Designing a minibinder against a GGDEF domain-containing protein

How can two helices cover a surface that mixes hydrocarbon, aromatic rings, exposed backbone and charge? That is the problem posed by this site on a GGDEF domain-containing protein from Oscillatoriales, where largely nonpolar strands are bordered by helices and loops. Every structure and every change in binding described here is computed, not measured.

Target sequence: MAESGEPLSLILCDIDYFKIYNDTYGYQGGDDCLRKVAEAICQVVKSPSDLVARYGGEEFVIILPRTDATEAMNIAEKVRLNVQQMALPFKSQKFIGLPNSIVTISLGVACTIPSANSSAEILFSEADKALYQSKREGRNCTTLSSVFNFRF

Starting binder, 90 residues: MARRRRRRLRAELSQLVDAVDQAMENNPDGSEATQDLIYGIVGPLIEEMLDEAEEYFDDDDEDSEEDRAEILGEARRFRRARRRWRRRRR

In silico complex, binder last:
Amino acid sequence: MAESGEPLSLILCDIDYFKIYNDTYGYQGGDDCLRKVAEAICQVVKSPSDLVARYGGEEFVIILPRTDATEAMNIAEKVRLNVQQMALPFKSQKFIGLPNSIVTISLGVACTIPSANSSAEILFSEADKALYQSKREGRNCTTLSSVFNFRF
Amino acid sequence: MARRRRRRLRAELSQLVDAVDQAMENNPDGSEATQDLIYGIVGPLIEEMLDEAEEYFDDDDEDSEEDRAEILGEARRFRRARRRWRRRRR
């Protein structure tokens, strides 16, 4: 089944306030947190066709072939909820505004129909903008890039 | 701290390269454009990991040189796989 119209989705995840977490719990605490978040992601993203990578210290990249925007949003929400349900403690004297005193993540989702003209850089940039929007909207949420609808 | 960060990065790079190989082998329906896009996304990630790794190497430390060889070997493995793909996609 070699369809040129099959979608590909990219999810970028970032651990909310991870710099403060490291400042509070030390590097070993931060490394333990990274392992647990990676495990939570891999409990949701299990297909051998999918890719999960850690990037940039506290960011994760999820690449989902043959996955449209709706499916990718469902997967991203499952990942977000799985991390939240771990209820990893996060208390800091330096930061009073932590909503639930637990570790959460924010996610950005982008989707495209790959073609000869597709750009990995553009797709990554769209997911990154969506991730930024999640952070602006209060963190611990998922945003879908709006651009994919107009590119099709 | 450098040693621990270096070993973590080594493991993560190896896992990413393995995952790419597995994804390509287990996606027989993957279009040429899809696979090109995957390589396009992963390539820059690997380059960033190599740039990070340079911060952790110590030329006078034998363990560091072993880690360096393994990290560079994994990057070469990815680049070789991508090169083979590019030759076939016509």

The binder's first helix runs past target Y27, D31, R54 and L51 to the loop at P48 and S49. Its second helix crosses target P114, L8, I63, A120, F124 and Y55. Each round makes replacements in the reference, the best binder so far, and is judged against it.

Round 1. Is the binder weaker or stronger with E12R/L16S/L45Q? Prediction: Much weaker. In the first helix, binder E12 has a salt bridge to target R54, and arginine puts a like charge there instead. Serine 16 hardly reaches target A53, which leucine rests against. In the second helix, glutamine 45 keeps target Y55 but loses V61 and F124. Repulsion and lost nonpolar contact probably both contribute, and the starting design stays the reference.

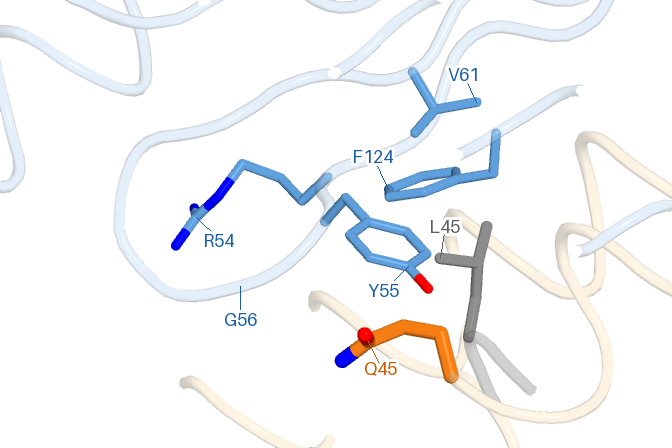
L45Q, with the old side chain in gray, the new one in orange, and target residues including Y55, V61 and F124 in blue. Dashes in these pictures mark polar contacts in a single prediction; a bond that most other predictions lack is treated as absent in the text.

Round 2. Is M1R/A33V worth making? Prediction: Probably not; binding is expected to fall. The binder's terminal methionine lies against target Y27, which arginine only grazes. Valine 33, early in the second helix, meets target P114 and S115 just as alanine does. The looser contact with the tyrosine may matter, but neither replacement is tested alone, and both are dropped.

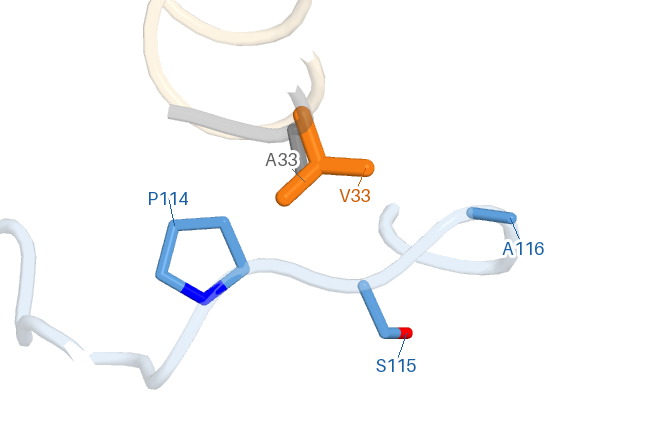
A33V beside target P114, S115 and A116.

Round 3. Does V20I/L37W cost any binding? Prediction: Yes, a great deal. Isoleucine 20 keeps the first helix's contact with target L51. In the second helix, tryptophan 37 retains target P114, S118 and A120, adds L8, T112, S119 and L123, and hydrogen-bonds to the S115 backbone. Yet binder T34 loses target P114, and binder I38 loses target L8. The bulky ring may be displacing its neighbors, and the pair is set aside.

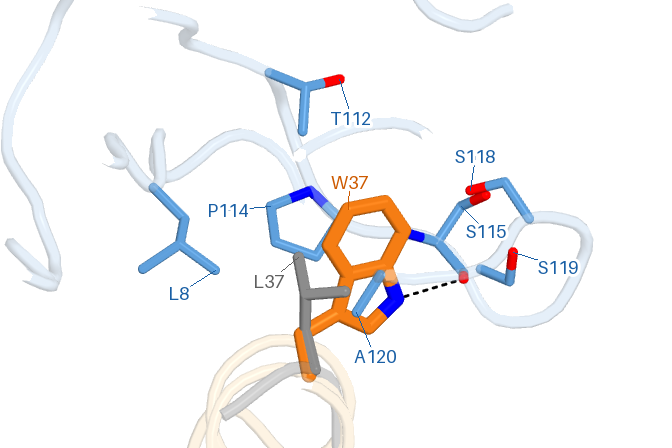
L37W among target L8, T112, P114, S115 and A120.

Round 4. Would E12T/A23N/E48V mature affinity? Prediction: No, it erodes affinity. Threonine 12 still touches target R54, without the salt bridge. Asparagine 23, late in the first helix, gains a hydrogen bond to the backbone of target S49 but gives up L51. Valine 48, in the second helix, lets go of target Y55. The new contacts apparently do not repay these losses, so the reference stands.

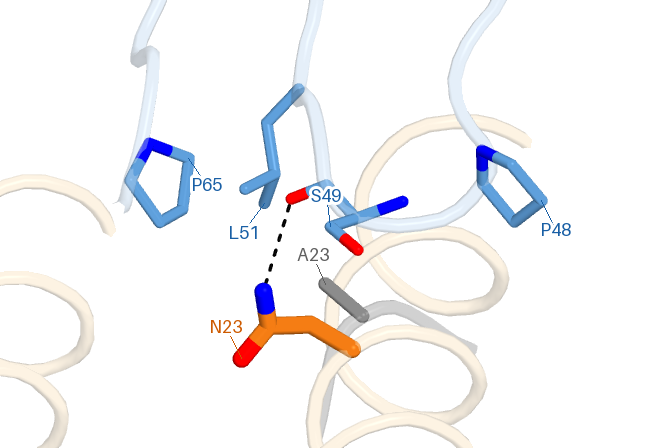
A23N near target P48, S49, L51 and P65.

Round 5. Weaker or stronger with I38E/E48A? Prediction: Far weaker, and neither is kept. Glutamate 38 lies against target L8, as isoleucine does, while alanine 48 loses target Y55. The contacts change little, but the chemistry suggests a cause: a carboxylate beside leucine must shed water with no charged partner in return.

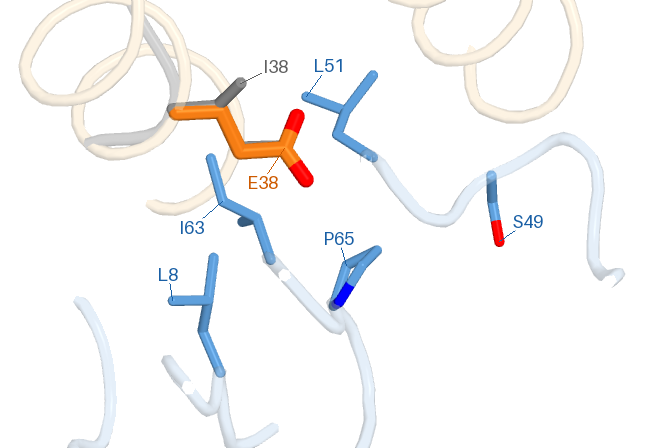
I38E with target L8, L51 and I63.

Round 6. Would I41D/L45A be worthwhile? Prediction: No; binding is expected to fall steeply. In the reference, binder I41 covers target I63 and A120, and binder L45 covers target Y55, V61 and F124. The variant cannot be placed reliably on the target and is discarded. Adding a charge and trimming a leucine plausibly spoils the second helix's nonpolar face.

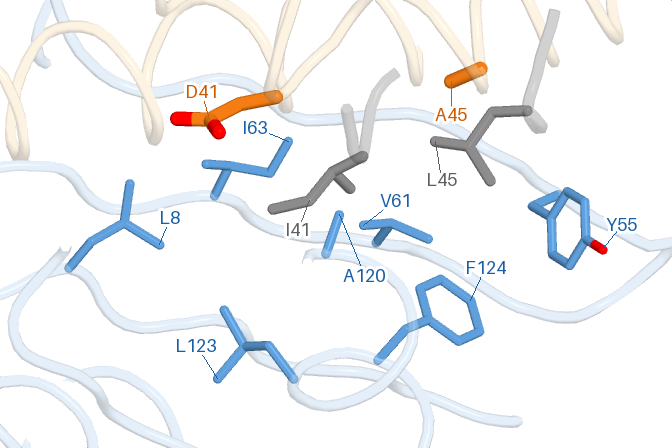
I41D/L45A laid onto the earlier design's pose, with target Y55, V61, I63, A120 and F124.

Round 7. Is there a binding cost to E12A/A23L? Prediction: No, it gains binding. Alanine 23 touches target S49 and L51, whereas leucine spans D50, L51, I63 and P65. Alanine 12 stays against target R54 but gives up the salt bridge. Nearby, binder R8 no longer has its charge close to that arginine and gains contacts with target Y27 and L34. Better filling of a nonpolar patch is a likely reason, though either replacement may contribute. Both enter the reference.

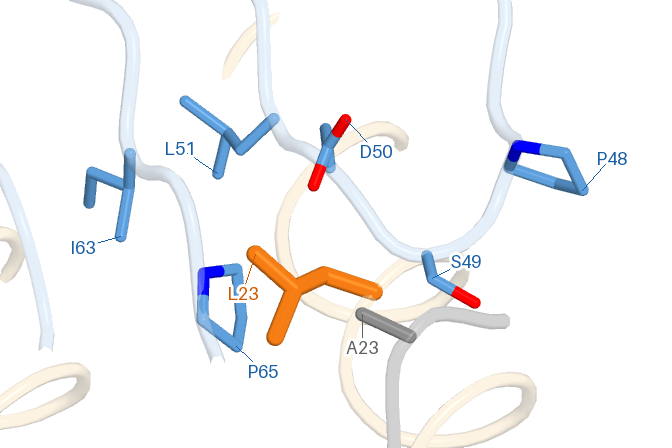
A23L with target D50, L51, I63 and P65.

Round 8. Is A12Y/A33F an affinity-maturing change? Prediction: No, affinity erodes sharply. Tyrosine 12 exchanges alanine's packing against target R54 for a hydrogen bond to its backbone. Phenylalanine 33 reaches beyond target P114 to T112, S118, S119, A120 and L123. The binder shifts, and its M1, R4 and R8 lose contacts with target Y27. The two rings seem to fit only by moving the whole binder, and neither is retained.

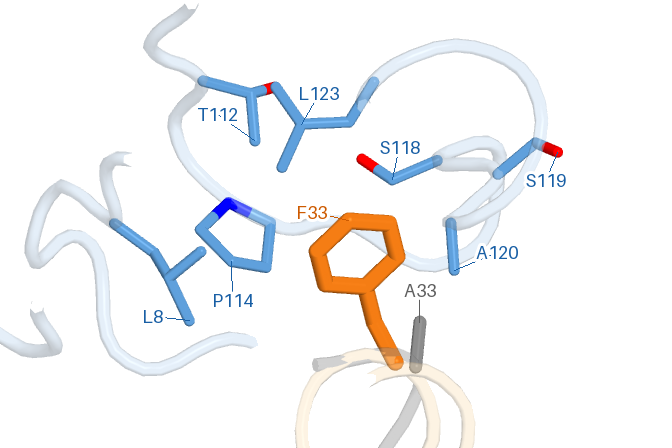
A33F, with the old binder laid onto the new pose, near target T112, P114, A120 and L123.

Round 9. Does M1A/A33I make the binder weaker or stronger? Prediction: Neither, so the reference is unchanged. Alanine 1 loses target Y27, while isoleucine 33 keeps target P114 and S115. The methionine therefore looks dispensable here, and a branched side chain at 33 tolerable. This hints that the setback in round 2 comes from introducing arginine, although the references differ.

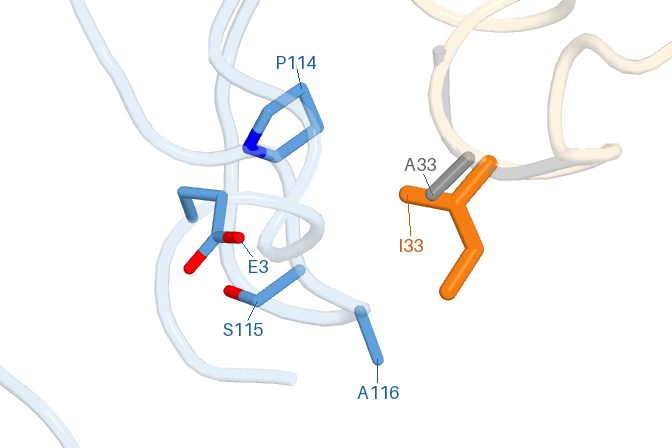
A33I beside target P114, S115 and A116.

Round 10. Is M1W/A33S/M49H worth adopting? Prediction: No; a large fall in binding is expected. Serine 33 adds hydrogen bonds to the backbone of target S115 and A116. However, tryptophan 1 leaves target Y27 and merely brushes Q28, and histidine 49, in the second helix, loses methionine's contact with target Y55. Binder R4 and R8 also lose contacts with target Y27. These losses probably outweigh the new bonds.

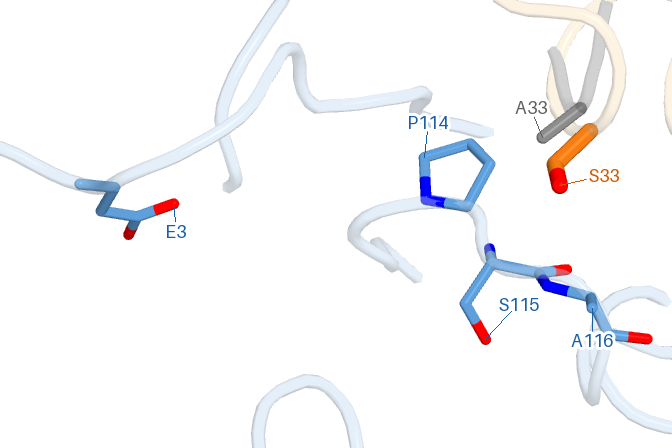
A33S with target E3, P114, S115 and A116.

Round 11. Does R5L/T34A/I41L sacrifice any binding? Prediction: No cost; binding holds. Leucine 5, in the first helix, trades a hydrogen bond to target Y27 for packing against it. Alanine 34 keeps target P114. Leucine 41 retains target I63 and A120 and adds L123 and F124, while binder L37 loses target S118 and S119. The exchanges appear to balance, and the reference stays.

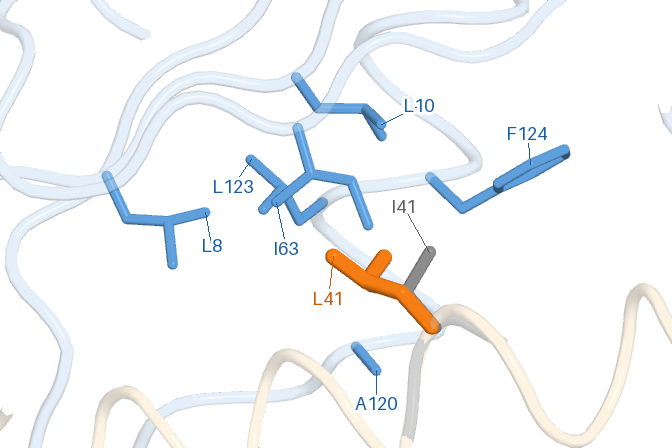
I41L among target I63, A120, L123 and F124.

Round 12. Would R8Q/T34A/P44I count as affinity maturation? Prediction: Yes, affinity improves. Proline 44 has no lasting contact, whereas isoleucine meets target A120, E121 and F124. Removing a proline may also steady the second helix. Glutamine 8 replaces the salt bridge to target D31 with a hydrogen bond and gives up target Y27, L34 and R54. Alanine 34 keeps target P114. The extended nonpolar face is a plausible explanation, but P44I is not tested alone. All three are carried forward.

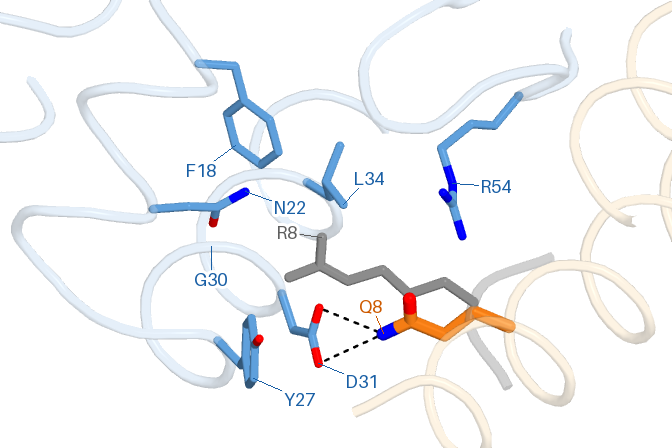
R8Q near target Y27, D31, L34 and R54.

Round 13. Weaker or stronger with R4K/A19L/Q22I? Prediction: Neither. Lysine 4 preserves arginine's contact with target Y27 and salt bridge to D31, adding a hydrogen bond to Q28. Leucine 19 rests on target L51 as alanine does, and position 22 still only skims target P48. A little packing is lost elsewhere. These first-helix replacements mostly repeat existing roles and are not kept.

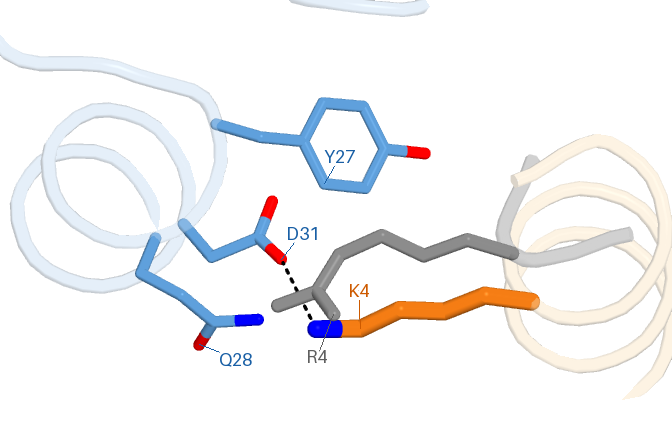
R4K with target Y27, Q28 and D31.

Round 14. Is it worth introducing N26P/I41D/E52Q? Prediction: No; binding is expected to drop severely, and no dependable pose emerges. In the reference, binder N26 makes a backbone hydrogen bond to target S49, binder I41 meets target L10 and A120, and binder E52 is peripheral. Proline may distort the end of the first helix. Both variants carrying I41D lack a reliable pose, which points toward buried charge without isolating it.

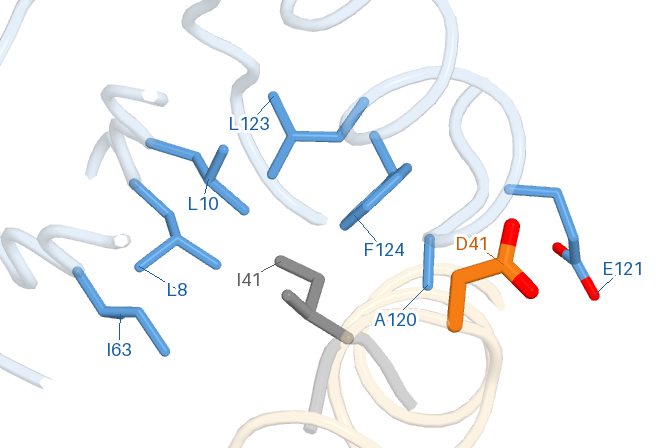
I41D with target L10, I63, A120 and F124.

Round 15. Does A34P/L37Q/I41M cost anything in binding? Prediction: Yes, much is lost, and the reference stands. Proline 34 keeps target P114 and adds E6. Methionine 41 keeps target L10 and A120 and adds L8, I63 and L123. Glutamine 37 hydrogen-bonds to the backbone of target S119 but loses leucine's contacts with S118 and L123. An amide in this largely nonpolar spot may be costly, as may proline's rigid backbone.

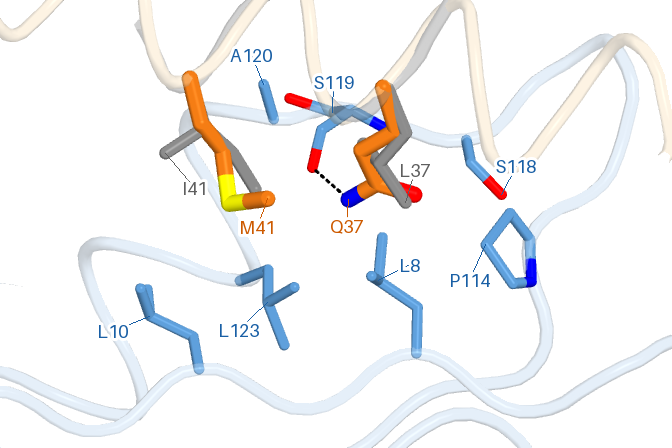
L37Q/I41M among target L8, L10, P114, S119, A120 and L123.

Round 16. Would Q22H/D29Q/I38V mature affinity? Prediction: No, affinity stays about flat. Histidine 22 sits more fully against target P48, while glutamine 29, in the binder's connecting loop, loses a backbone hydrogen bond to target R66. Valine 38 keeps target I63 but not L8. A smaller nonpolar side chain seems acceptable there, though the reference remains as it is.

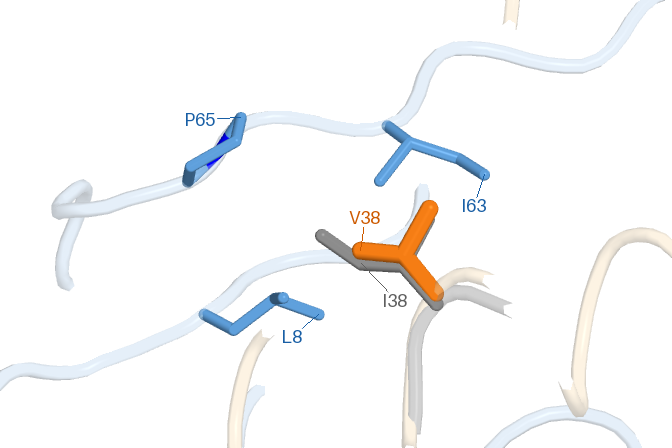
I38V beside target L8, I63 and P65.

The best design is the reference from round 12. It carries R8Q/E12A/A23L/T34A/P44I and is predicted to bind far better than the start.

Final sequence: MARRRRRQLRAALSQLVDAVDQLMENNPDGSEAAQDLIYGIVGILIEEMLDEAEEYFDDDDEDSEEDRAEILGEARRFRRARRRWRRRRR

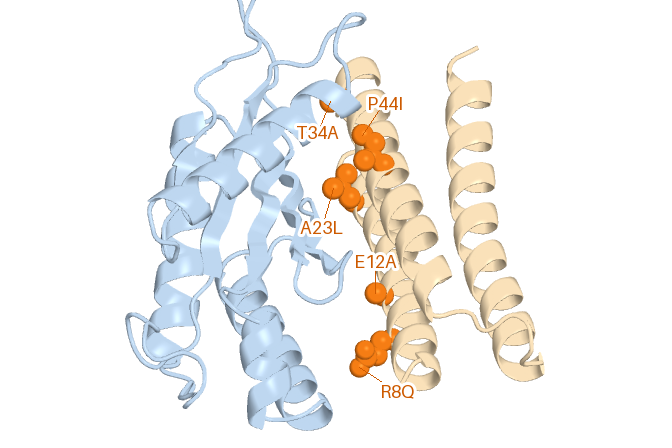
The final complex, with the target in pale blue, the binder in pale orange and the side chains that differ from the start as orange spheres.

What does this target want from a binder? Because replacements come in groups, each preference is an inference. The predictions favor an aliphatic face on the second helix: binder L37, I38, I41, I44, L45 and M49, covering target L8, L10, Y55, V61, I63, A120, L123 and F124. Valine at 38 and leucine at 41 appear tolerated. On the first helix, they favor leucines at 16 and 23, around target L51.

At the edges, they favor arginine or lysine at binder position 4 and a hydrogen-bond donor at 8, both facing target D31, along with asparagines at 26 and 27 beside target S49. Alanine suffices at binder positions 12, 33 and 34.

The predictions disfavor variants with acidic residues at binder positions 38 or 41, polar ones at 16, 37 or 45, arginine facing target R54, or large rings at 12, 33 or 37. Extra contacts seem to help only when the rest of the interface stays seated.